The target was an EthD family reductase.

Target sequence: MGKTYTKRLGILRRKDGLTHEQFVDHWMNRHAPLCMKLPGLRRYSVNLVDRGRFPHFDYDGFSELWFDSEADLTAALQSEEGRTLLADLPNFAKDVSPILSVETQMLWP

Starting nanobody, numbered sequentially along the chain: QLQLVESGGGLVQAGGSMRLSCAASRNIYSYTMGWHRQAPGKQRELVAKIYNGATNYADSVKGRFTISRDNTKNTVYLQMNSLKVEDTAVYYCAAQLDVTLPEYWGQGTQVTVSS

Structure prediction before any mutation:
Amino acid sequence: MGKTYTKRLGILRRKDGLTHEQFVDHWMNRHAPLCMKLPGLRRYSVNLVDRGRFPHFDYDGFSELWFDSEADLTAALQSEEGRTLLADLPNFAKDVSPILSVETQMLWP
Amino acid sequence: QLQLVESGGGLVQAGGSMRLSCAASRNIYSYTMGWHRQAPGKQRELVAKIYNGATNYADSVKGRFTISRDNTKNTVYLQMNSLKVEDTAVYYCAAQLDVTLPEYWGQGTQVTVSS
Repeated sequence: MGKTYTKRLGILRRKDGLTHEQFVDHWMNRHAPLCMKLPGLRRYSVNLVDRGRFPHFDYDGFSELWFDSEADLTAALQSEEGRTLLADLPNFAKDVSPILSVETQMLWP
Repeated sequence: QLQLVESGGGLVQAGGSMRLSCAASRNIYSYTMGWHRQAPGKQRELVAKIYNGATNYADSVKGRFTISRDNTKNTVYLQMNSLKVEDTAVYYCAAQLDVTLPEYWGQGTQVTVSS
């Protein structure tokens, strides 16, 4: 039986006017540290799309945020830390497609 | 708390133009801002939205309506051209910081298009 989490994906396109390197630098060195401050965050990953190998995929990357519940996710995004995180998105992302899912861990460490 | 106040609605003849304004109580840079409308007996529908310069429009208004924003004035606009009687509705301004968070809504402004 797998453990379940509420999972938020943030699927991003790079902001016009930024190079790939500038986009990655901001994400890893500015945005991700803000995300790591979210209350209740259990796990967090940033995934950069290999655009060279997947040129038809229309997005530049996605984040994955794990919480124990949707209530915990909502509370985190409504917090001061959450507001600061969300306020940073337009500095490096053209648009963001947030997705909620329920993750069942079928094979996990 | 983000407060939104719409203005600019009223009566207009078909074929005419009207501009709606939505004044926000604080900086809107990070928000998706949008206009929705609700005609009598119908569900509220998205008309237009704007995030960081990217815009989207309902098919029924493409080419006639333009959403824009002035971040220095914390204001969002809806320019409505070539108005039709079917555009008659209460128009609501909305702001959303993230799709998982509640939207902020204005109280609405009535637009009535007469033939």

All structures and binding effects here are model predictions, and experiments might show something different.

## Step 1: L to Y at position 101

In the binder's CDR3, L101 rested against target helix residues L77 and Q78. Swapping it for Y lowered the predicted affinity, and the starting design remained the parent sequence. The model could not place the variant reliably, so its contacts were unknown, but the larger, rigid ring may have fitted this surface less well than leucine.

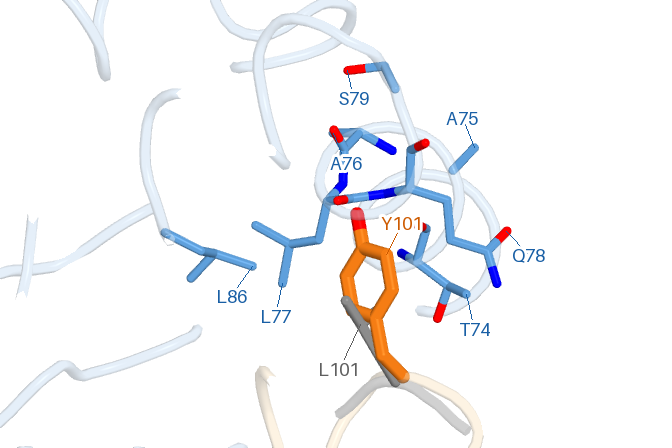
L to Y at position 101, overlaid on the parent's pose, with the old side chain gray, the new one orange and target residues, including L77 and Q78, blue. The close-ups each come from a single predicted structure, whose polar contacts are dashed; only those that persist from model to model count as bonds in the text.

## Step 2: S to K at position 30

S30 in CDR1 lay against target A87 and P90 and hydrogen-bonded to the A87 backbone. With K there, the design was less likely to bind, by the model, and was set aside. No dependable pose emerged. A long, charged side chain may be hard to accommodate so close to the target helix.

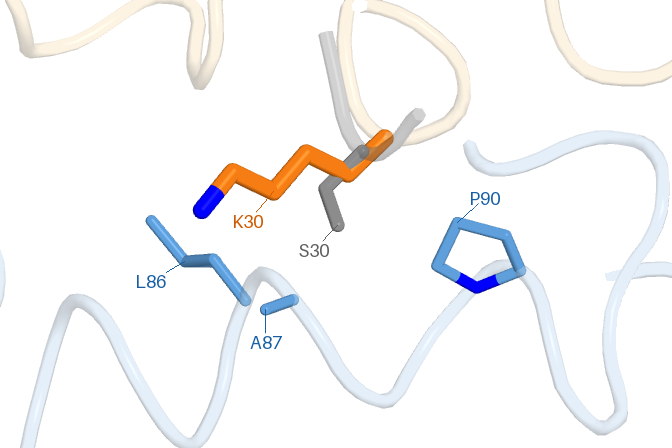
S to K at position 30, beside target L86, A87 and P90.

## Step 3: Y to F at position 29

This swap removed the hydroxyl from CDR1 residue Y29, which contacted target P90 and hydrogen-bonded to N91. Predicted affinity fell, so Y stayed. The variant's placement was uncertain, and loss of the hydrogen bond was only a possible explanation, specific to this parent sequence.

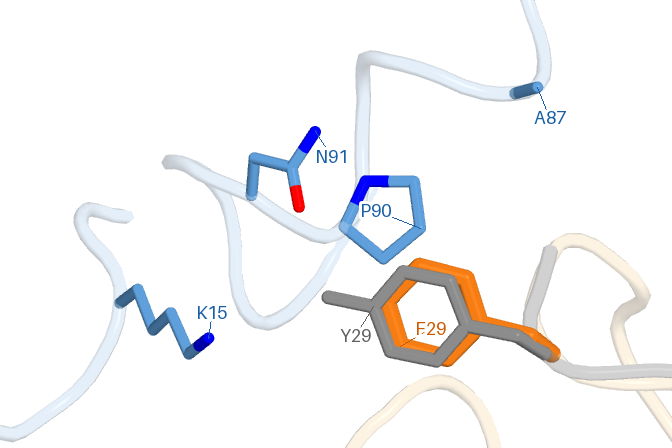
Y to F at position 29, near target P90 and N91.

## Step 4: R to Q at position 26

R26 in CDR1 had no persistent contact with the target. Replacing it with Q left predicted affinity about the same, and the parent sequence was retained. Q26 made no lasting contact either, which suggested that the charge here mattered little to the interface.

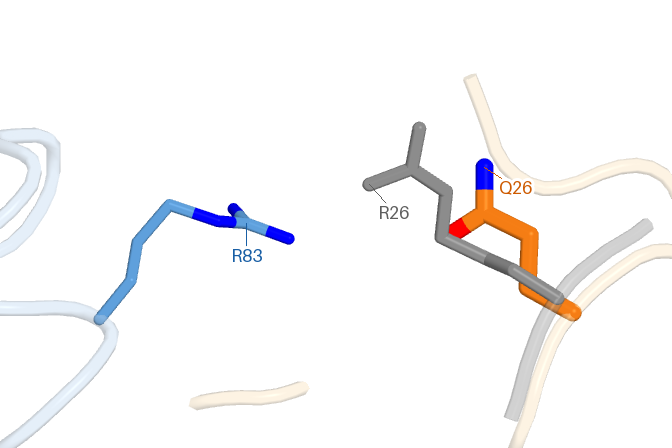
R to Q at position 26, with target R83.

## Step 5: L to I at position 101

The binder's L101, which touched target L77 and Q78, was exchanged for its isomer. The model rated this variant less likely to bind, and L was kept. No reliable contacts could be assigned. Isoleucine is similarly hydrophobic but branches nearer the backbone, so shape probably mattered here.

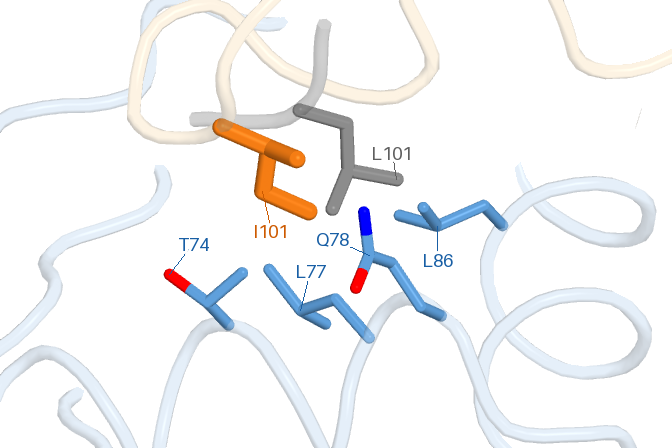
L to I at position 101, facing target L77 and Q78.

## Step 6: N to S at position 52

N52 in CDR2 sat against target P90 and hydrogen-bonded to the backbone at P90 and A93. Predicted affinity was lower with S, and the swap was dropped. The model did not settle on a binding arrangement. Serine can also form hydrogen bonds, but it may have been too short to bridge the same backbone groups.

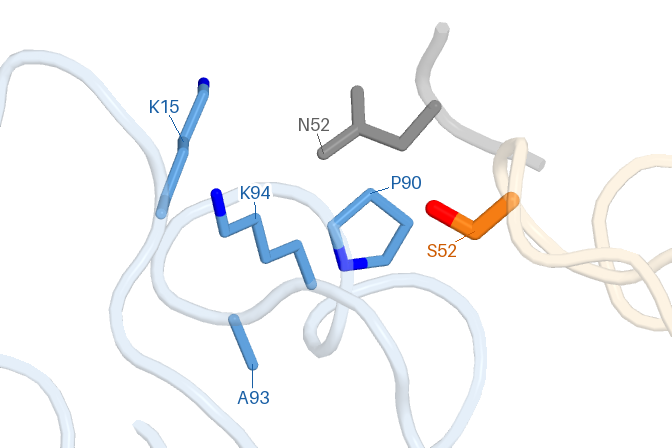
N to S at position 52, near target P90, A93 and K94.

## Step 7: G to E at position 53

An acidic side chain was added in CDR2 at G53, which had no stable target contact. The design was more likely to bind, by the model, and became the parent sequence.

E53 only grazed target K94. Elsewhere, binder Y51 gained contact with target V96 and binder A54 with target D95, while binder D98 lost its contact with target L86. Attraction to the nearby lysine or a shift in the loop after losing flexible glycine could have contributed.

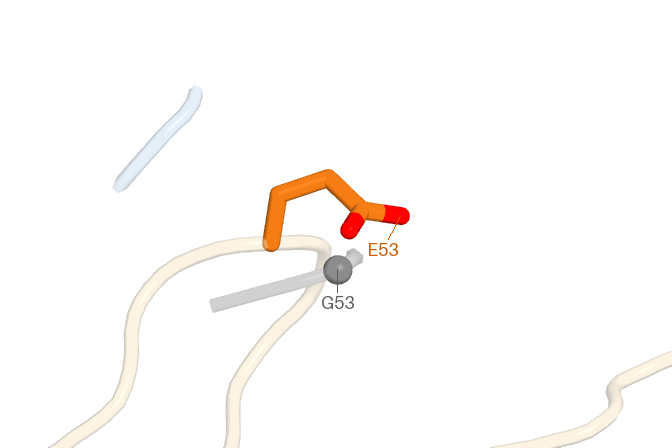
G to E at position 53, with no target residue close enough to be drawn.

## Step 8: D to N at position 98

D98 in CDR3 formed a salt bridge with target R8 and lay against L77. Its replacement by N made predicted affinity much lower, and D was retained. The variant could not be positioned with confidence. Because asparagine is similar in size but neutral, the result pointed to the charge pairing with target R8 as an important anchor.

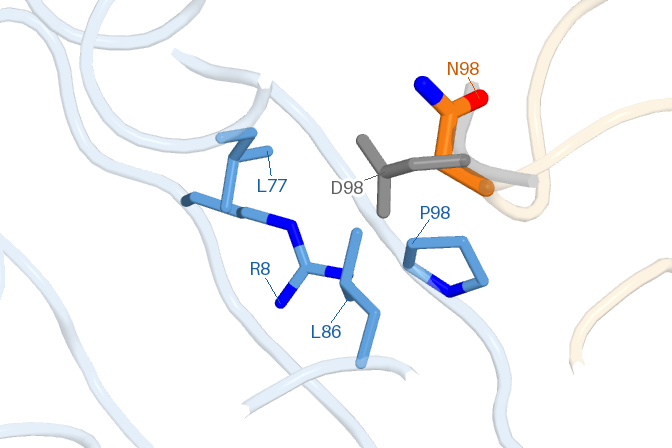
D to N at position 98, overlaid on the parent's pose, with target R8, L77, L86 and P98.

## Step 9: Y to L at position 29

In the parent sequence carrying E53, binder Y29 leaned on target P90 and hydrogen-bonded to its backbone and to N91. The swap to L made little difference to predicted affinity and was not adopted. L29 kept the P90 contact without the hydrogen bonds, suggesting that those bonds were dispensable in this background.

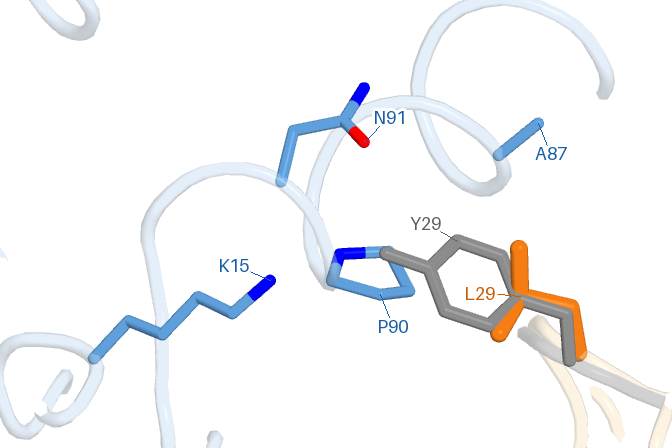
Y to L at position 29, beside target P90 and N91.

## Step 10: Y to A at position 29

Binder Y29, with the same contacts to target P90 and N91, was next cut back to A. By the model, the design was about as likely to bind as the parent sequence, which stayed in place. A29 only brushed P90, and binder Y51 lost contact with target V96. The ring apparently added little here. The contacts did not explain why F had fared worse, although that swap was made before E53 was present.

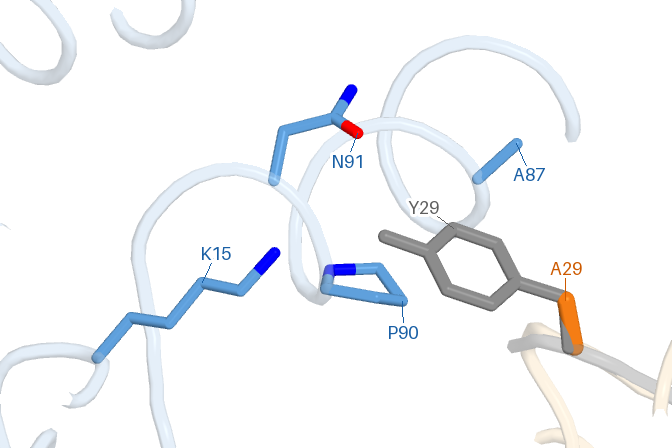
Y to A at position 29, with target A87, P90 and N91.

## Step 11: Y to R at position 29

A long, positively charged side chain replaced binder Y29 where it met target P90 and N91. Predicted affinity rose, and R29 joined E53 in the parent sequence.

R29 preserved both the P90 contact and the hydrogen bond to N91, and binder E53 gained a salt bridge with target K15. Arginine's hydrocarbon stem and polar tip may have suited a proline next to an asparagine, though part of the benefit could have come indirectly through E53.

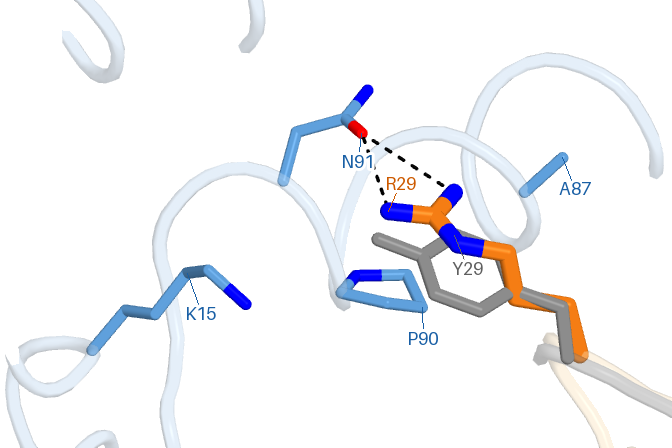
Y to R at position 29, with target K15, P90 and N91.

## Step 12: S to F at position 30

Binder S30 now made only glancing contact with target L86, A87 and P90. With F in its place, the model judged the design far less likely to bind, so S remained. No trustworthy pose was obtained. Together with the earlier K variant, this suggested too little room for a large side chain against the helix.

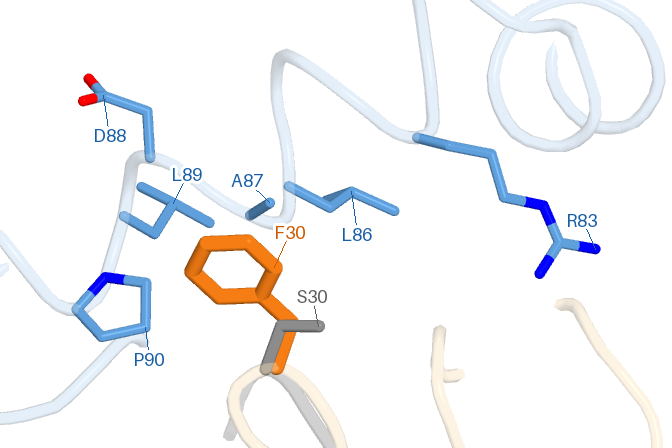
S to F at position 30, overlaid on the parent's pose, beside target L86, A87 and P90.

## Step 13: Y to G at position 51

This swap removed the side chain of CDR2 residue Y51, which lay across target strand residues D95 and V96. Predicted affinity dropped sharply, and the parent sequence was unchanged. The variant's contacts could not be established. Glycine probably gave up a broad packing surface and may also have loosened the loop.

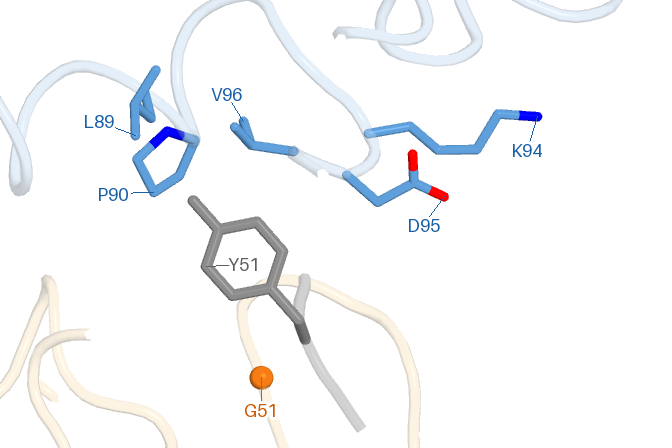
Y to G at position 51, near target K94, D95 and V96.

## Step 14: L to S at position 101

Binder L101, still against target L77 and Q78, was changed to a small polar residue. The result was a much lower predicted affinity, and the swap was discarded. The model found no convincing placement. Serine presumably could not supply the nonpolar contact with L77, and the Y and I results suggested that leucine's particular shape also counted.

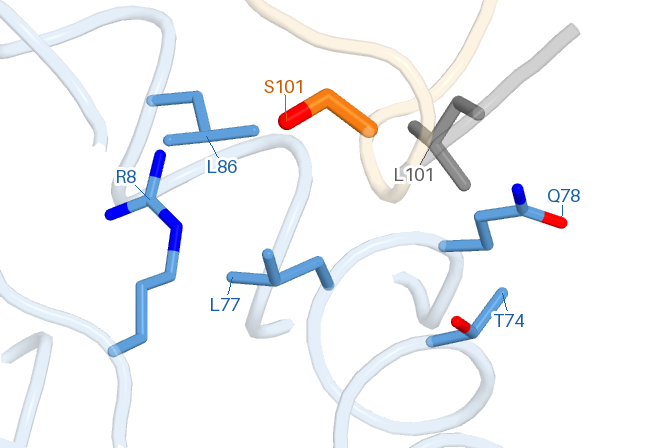
L to S at position 101, with target L77, Q78 and L86.

## Step 15: R to S at position 29

Binder R29 touched target P90 and hydrogen-bonded to N91. Shortening it to S made the design less likely to bind, by the model, and R was kept.

S29 scarcely reached P90. Binder E53 lost its contact with target K94 and its salt bridge with target K15, against which it now merely rested. As L and A had roughly matched Y, this looked more like the loss of an advantage specific to arginine than a general need for bulk.

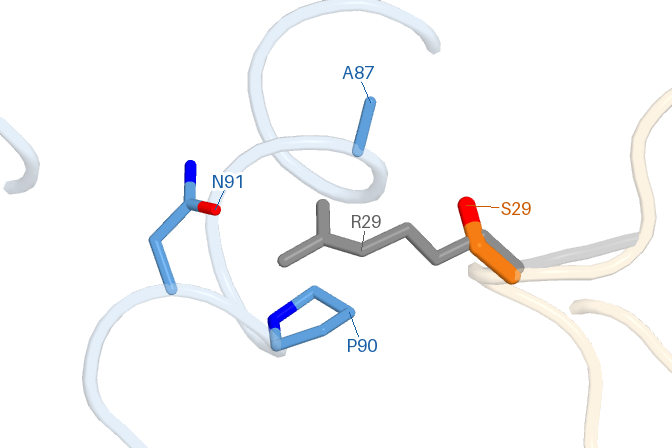
R to S at position 29, beside target A87, P90 and N91.

## Step 16: T to H at position 32

T32 in CDR1 made no consistent contact with the target. With H at this position, predicted affinity was much higher, and the variant became the parent sequence.

H32 reached target strand residue P98. In CDR3, binder D98 gained contacts with target L86 and P98, and binder V99 with target I99. The flat imidazole ring probably sat well against the proline and may have helped seat CDR3 along the strand.

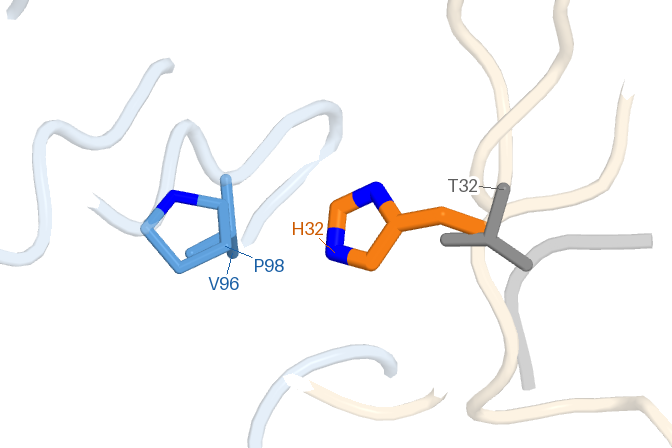
T to H at position 32, near target V96 and P98.

## Step 17: H to L at position 32

Binder H32, which rested on target P98, was swapped for nonpolar L. Binding became less likely, by the model, and H was retained. L32 had no sustained target contact, and binder V99 lost touch with target I99. Since neither T nor L engaged P98, histidine's ring shape or polarity seemed more useful than hydrophobicity alone.

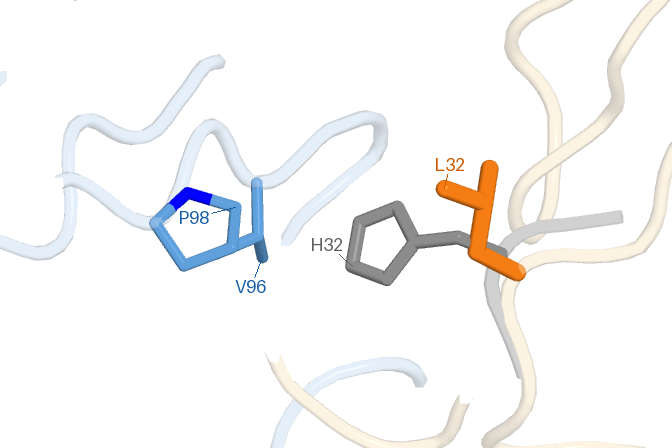
H to L at position 32, with target V96 and P98.

## The best design and what the predictions favor

The best design came from step 16 and carried R29, H32 and E53. Its predicted affinity was much higher than that of the starting design, and its interface was modelled with confidence.

Final sequence: QLQLVESGGGLVQAGGSMRLSCAASRNIRSYHMGWHRQAPGKQRELVAKIYNEATNYADSVKGRFTISRDNTKNTVYLQMNSLKVEDTAVYYCAAQLDVTLPEYWGQGTQVTVSS

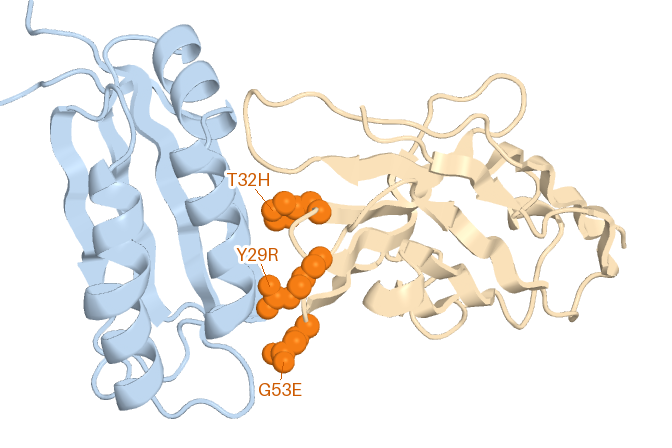
The whole final complex, with the target pale blue, the binder pale orange and the side chains that differ from the start shown as orange spheres.

The predictions favor a binder that covers both the target's helical surface and its strand from K94 to L100. In CDR3, they favor an acidic residue at position 98 to pair with target R8, and leucine at 101 against target L77 and Q78. Binder L97, V99 and T100 also contributed contacts, including a hydrogen bond from T100 to target T74, but were never varied.

In CDR2, the preferred residues are tyrosine at 51 against target D95 and V96, asparagine at 52 to bond to the target backbone at P90 and A93, and glutamate over glycine at 53. In the final complex, E53 hydrogen-bonded to the backbone of target D16, despite their like charges, and made a backbone-to-backbone bond with target K94. Its salt bridge with target K15 was absent, so its value may not rest on charge alone.

In CDR1, the predictions favor histidine at 32 against target P98, a small residue such as serine at 30, and arginine at 29, which in the final complex lay on target P90 and hydrogen-bonded to N91 and the A87 backbone. They argue against adding bulk at binder position 30, removing the ring at 51, shortening 52, neutralizing 98, or replacing the leucine at 101 with an aromatic, differently branched or small polar side chain.